Interviewer: The target is a thiamine pyrophosphate-binding protein from Oscillospiraceae.

Target sequence: MISMEDANQIMDALEEAHVKVVVFLPESRLKPLYSMLLNDSRFEVITVPNESTGVCIAAGAWIGGKRSVMIMENSGVRVACEALARIGLERQIPIFIMMAYRGDFGEENWWGVNHGITMEPVLHALRIPYQVVRHSEDLKPAIHNAVLHAETSMYHTAVIVGRSVIS

Starting minibinder: GFRRRRRRSEETARAYLALFKAYDKFLALDDNGDDDDAEPLFPRFIKDVSSAETFDDIVKAAEKLLKEVEDLDDDDD

Designer: All structures and outcomes here come from predictions of the interface, not from measurements of binding.

Interviewer: What does A28S do in the binder's first helix?

Designer: It is computed to be favorable, and this mutant becomes the parent. Alanine only grazes target R91, whereas serine hydrogen-bonds to it. The small hydroxyl probably helps by giving the arginine a polar partner with little added bulk.

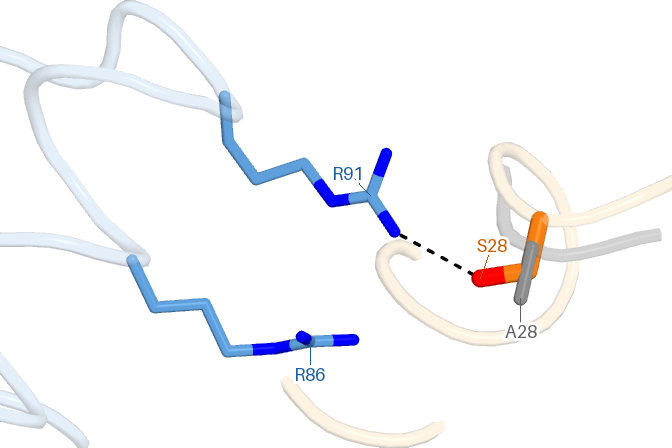
A28S near target R86 and R91, with the old side chain gray, the new one orange and target residues blue. Each close-up shows one of several predicted models, with close polar atoms joined by dashes; the discussion ignores those that don't recur across predictions.

Interviewer: And D24A, a turn earlier?

Designer: That is computed to be strongly unfavorable. In the parent, D24 forms salt bridges with target R86 and R91, plus a backbone hydrogen bond with R91. With alanine, no reliable bound arrangement is predicted, suggesting that the negative charge anchors this end of the helix.

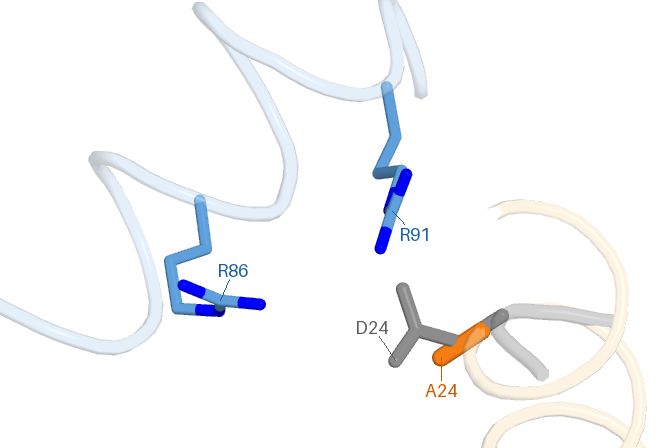
D24A with target R86 and R91.

Interviewer: How does S28N compare with the parent?

Designer: Asparagine is computed to be unfavorable. It hydrogen-bonds to target R91 just as serine does, so the contacts alone don't explain the drop. The larger amide may fit less comfortably.

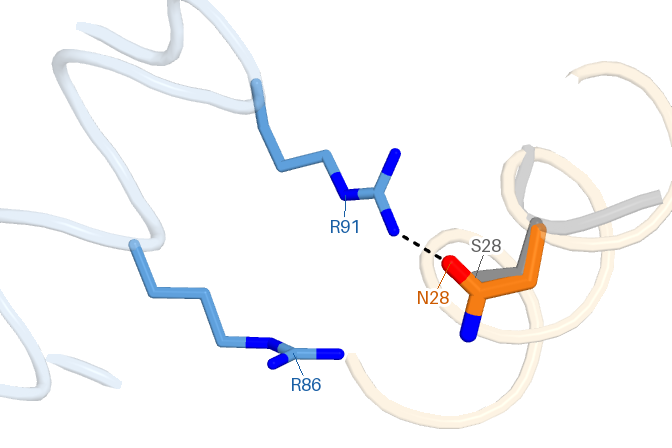
S28N with target R86 and R91.

Interviewer: What about S28H?

Designer: This mutant is computed to be very unfavorable. The hydrogen bond disappears, and histidine makes only glancing contact with target R91. The position seems to prefer a side chain both small and polar, so serine stays.

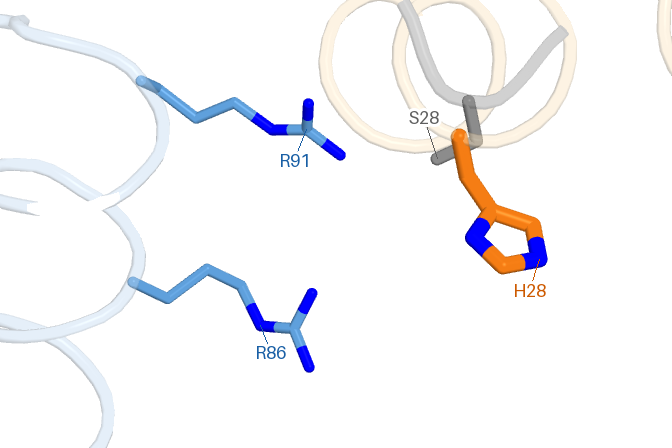
Target R86 and R91 around the S28H mutation.

Interviewer: What happens next door with L27Y?

Designer: The mutation is computed to be favorable and is carried forward. Both leucine and tyrosine rest against target R91, but an aromatic ring offers a flat face that may suit arginine better. Elsewhere, binder Y23 gains packing against R91, and binder T12 against target E44.

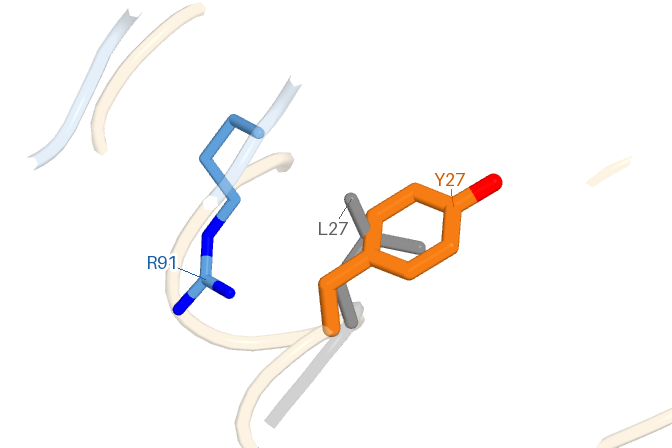
L27Y beside target R91.

Interviewer: How does A13L fare, earlier in that helix?

Designer: It comes out as strongly unfavorable in the computation. Alanine lightly brushes target I46 and I57, and with leucine the model cannot place the binder confidently. Those neighbors are hydrophobic, but there is probably too little room for a large side chain.

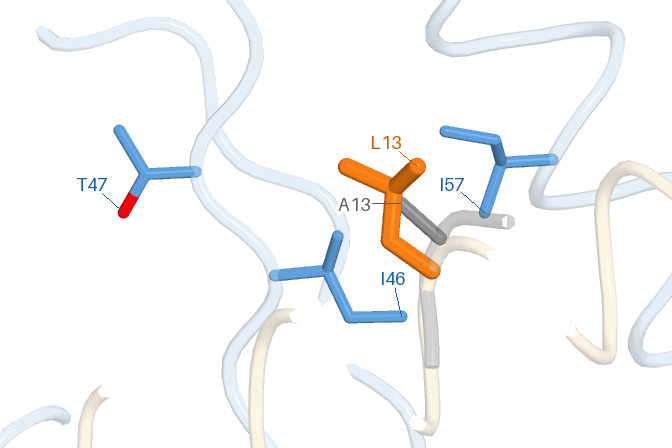
A13L with target I46, T47 and I57.

Interviewer: Suppose S9E and A15G are made together in the first helix?

Designer: The pair is computed to be highly unfavorable. In the parent, S9 hydrogen-bonds to the backbone of target T47, while A15 has no consistent target contact. The mutant has no dependable predicted pose. Glycine can destabilize a helix, but this mutant cannot separate the two effects.

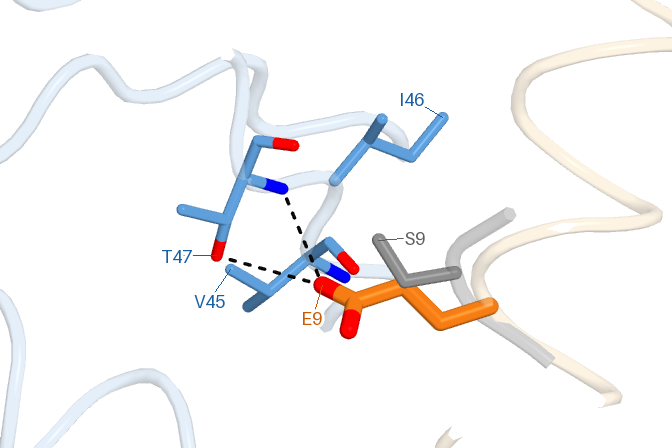
The S9E mutation with target V45, I46 and T47.

Interviewer: And F55E, in the third helix?

Designer: That change is computed to be unfavorable. Phenylalanine sits just within reach of target E44, so glutamate puts one negative charge near another. Repulsion is a likely reason for the setback.

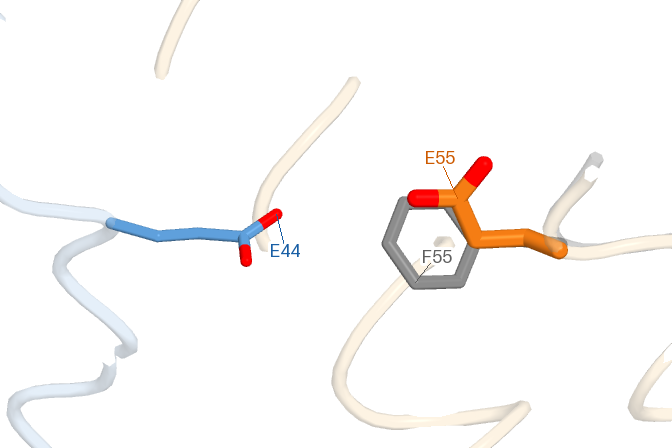
F55E near target E44.

Interviewer: Does D77N, at the binder's C-terminus, matter?

Designer: It is computed to be neutral, and the parent keeps D77. Neither side chain contacts the target steadily. The packing of binder T12 on target E44 and binder Y23 on target R91 drops out, which suggests those contacts contribute little.

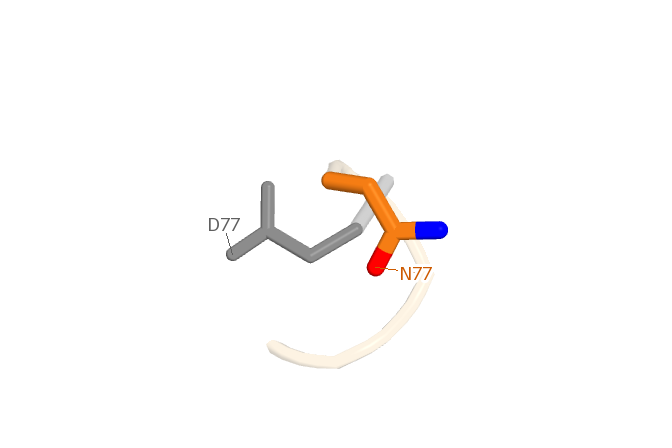
D77N, with no target residue close enough to draw.

Interviewer: Back in the first helix, what does D24Y give?

Designer: A result computed to be sharply unfavorable. Tyrosine lies against target R91 and hydrogen-bonds to the backbone of target R86, but the salt bridges are gone. Binder L17 also loses its packing against target T53 and C56, and binder F20 against target I63. As with alanine, the missing charge is the likely problem.

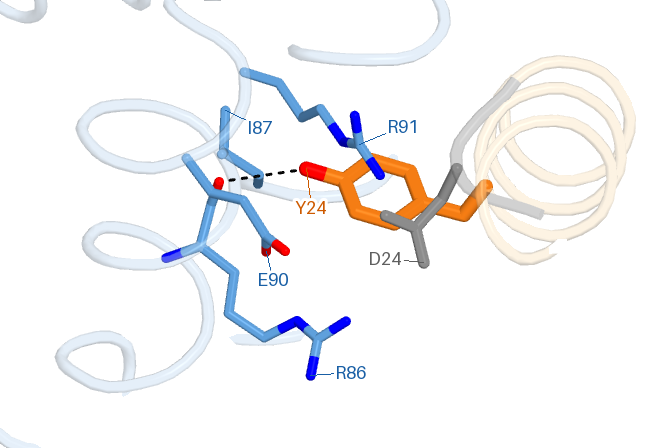
D24Y among target R86, I87, E90 and R91.

Interviewer: What about L19E with Y27E, both on that helix?

Designer: Together they are computed to be strongly unfavorable. The parent's L19 nestles against target G60 and I63, and its Y27 against target R91. The mutant yields no trustworthy complex. A charge on a nonpolar patch could be costly, as could losing the ring, and neither can be singled out.

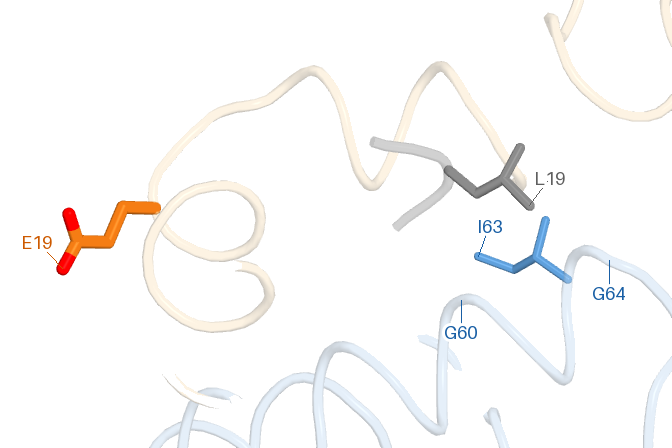
L19E with target G60, I63 and G64, the mutant superimposed on the parent's pose.

Interviewer: How does S9G combined with F55R do?

Designer: This combination is computed to be very unfavorable. The parent has S9 hydrogen-bonded to the backbone of target T47 and F55 skimming target E44, while the mutant's placement is uncertain. Arginine might complement E44, but glycine removes the hydroxyl and may loosen the helix, and F55 may support the binder's fold. The cause is unresolved.

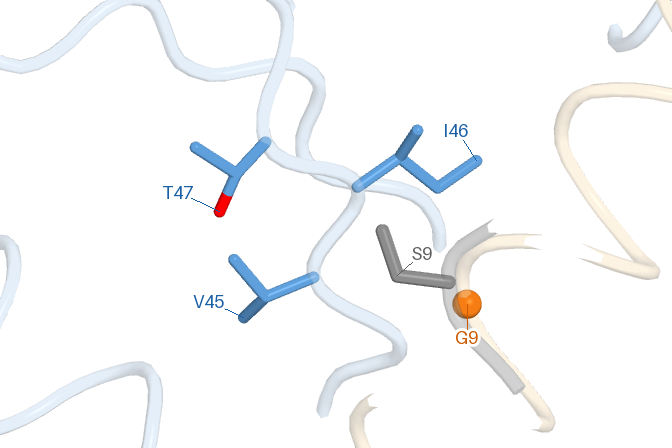
The S9G mutation with target V45, I46 and T47.

Interviewer: And Y16F in the first helix with F45G in the second?

Designer: The computed effect is strongly unfavorable. Binder Y16 packs against target V21, I46, I57, G60 and A61 and hydrogen-bonds to target E44, while binder F45 leans on target I63. The mutant, which lacks one residue's hydroxyl and the other's entire side chain, cannot be positioned with confidence. Either loss could matter.

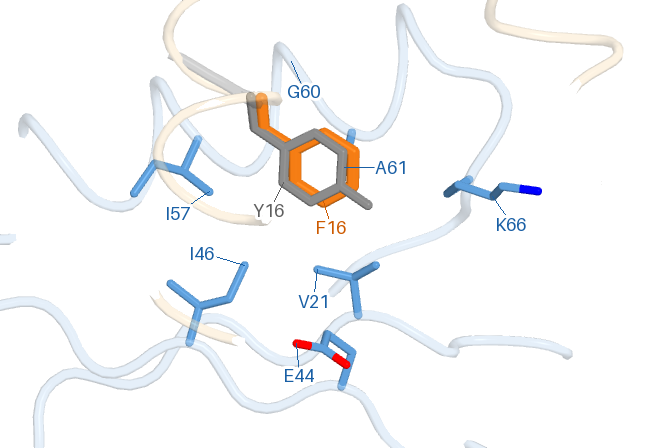
Y16F with target V21, E44, I46, I57, G60, A61 and K66.

Interviewer: What does V49T do in the second helix?

Designer: It is computed to be highly unfavorable. Valine only brushes target I63 and G64, yet threonine leaves no convincing bound model. Such light contact doesn't explain so large an effect. The two are similar in shape, so perhaps a hydroxyl is poorly tolerated in nonpolar surroundings.

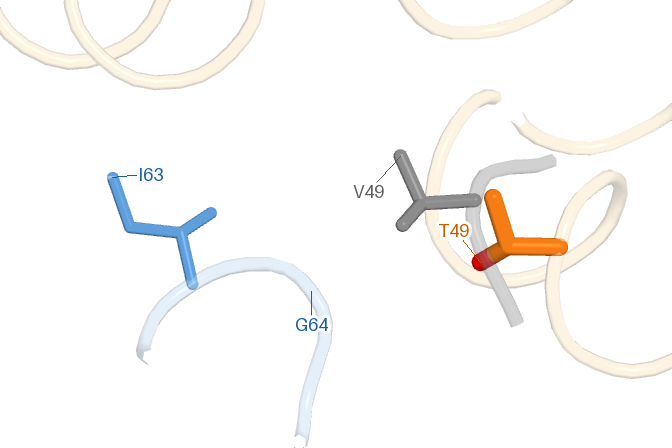
V49T beside target I63 and G64.

Interviewer: And F45Y on its own?

Designer: That mutant is computed to be strongly unfavorable. Phenylalanine packs against target I63, but with tyrosine the predicted complex becomes unreliable. The added hydroxyl may lack room or a partner. With the earlier glycine mutant, this is consistent with a need for a well-fitting nonpolar side chain.

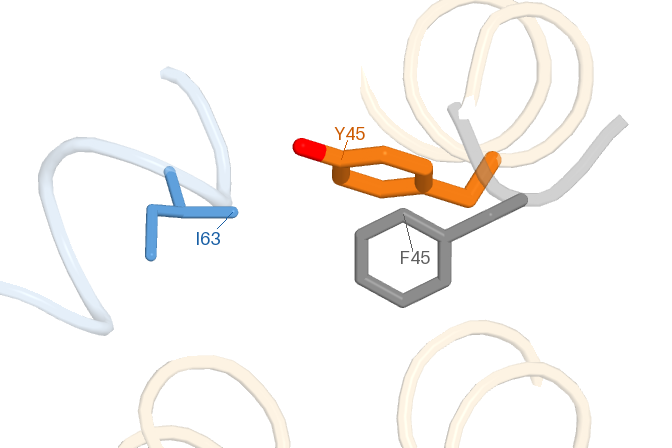
F45Y beside target I63.

Interviewer: What happens when S9E is paired with T12M?

Designer: The pair is computed to be favorable, and both mutations enter the parent. Like serine, binder E9 hydrogen-bonds to the backbone of target T47, and it adds packing against target I46 and T47. Binder M12 lies against target E44 and I46, as threonine did, while binder Y23 loses its packing on target R91. The longer side chains may cover this strand better, though neither earns the credit alone. Glutamate is evidently acceptable here, which points toward A15G, or the combination, in the earlier S9E mutant.

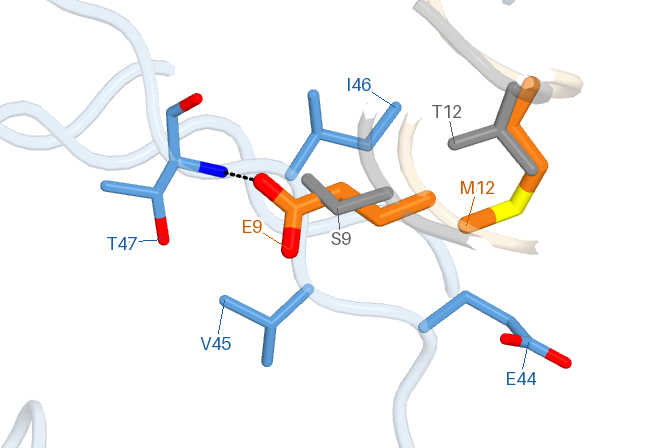
S9E and T12M with target E44, V45, I46 and T47.

Interviewer: How about A13S?

Designer: Its computed effect is neutral, so alanine stays. Serine makes the same faint contact with target I46 and I57, and binder E9 picks up packing against target V45. Set beside the leucine mutant, this suggests that size matters more here than polarity.

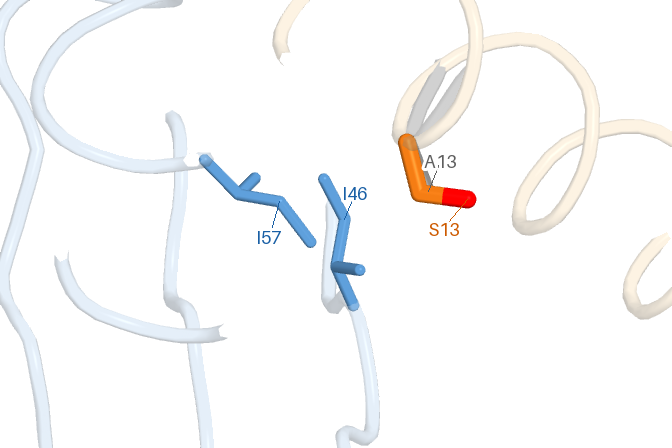
A13S with target I46 and I57.

Interviewer: And I46V, in the binder's own second helix?

Designer: It is computed to make no real difference, and the parent is unchanged. Neither side chain has lasting contact with the target, and the binder appears to tolerate this small trim.

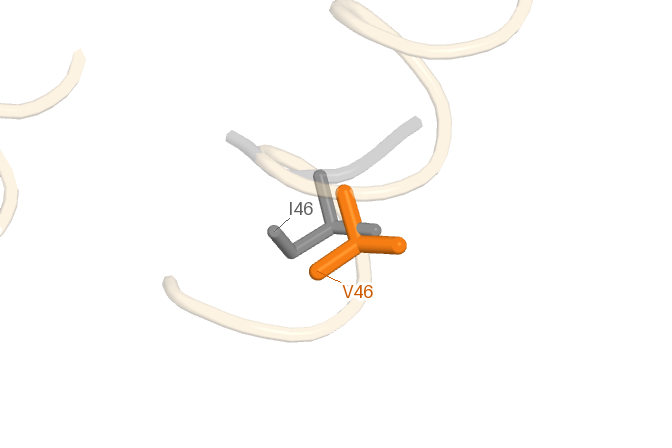
Binder I46V, with no target residue near enough to draw.

Interviewer: Which design is best overall?

Designer: The one carrying S9E, T12M, L27Y and A28S. It is computed to be far more favorable than the start, with a confidently predicted interface. In that model, binder R8 forms a salt bridge with target E44, while the hydrogen bond from binder S28 is no longer evident.

Final sequence: GFRRRRRREEEMARAYLALFKAYDKFYSLDDNGDDDDAEPLFPRFIKDVSSAETFDDIVKAAEKLLKEVEDLDDDDD

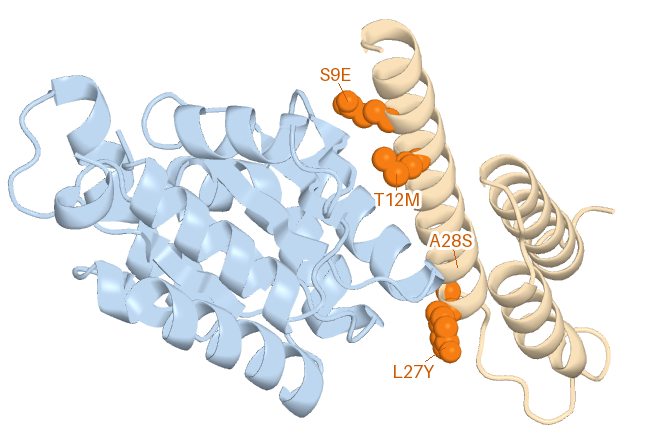
The final complex, with the target pale blue, the binder pale orange and side chains that differ from the start as orange spheres.

Interviewer: So what does this target want from a binder?

Designer: The predictions favor a long helix with a hydrophobic middle and polar contacts at either end. Binder Y16, L17, L19, F20 and Y23, helped by F45 from the second helix, cover a nonpolar surface that includes target C56, I57, G60, I63 and I93. Several were never mutated alone, so their roles are inferred from contacts.

At one end, the predictions favor aspartate at binder position 24 facing target R86 and R91, tyrosine at 27 and a small serine at 28. At the other, they favor E9 and M12 together along the target strand from E44 to T47, with a small residue at binder position 13.

They disfavor removing the charge at binder position 24, adding bulk at 13 or 28, adding hydroxyls at 45 or 49, and placing an acid at 55 near target E44. Every mutant that introduces a helical glycine also fares badly, though each carries another mutation that may share the blame.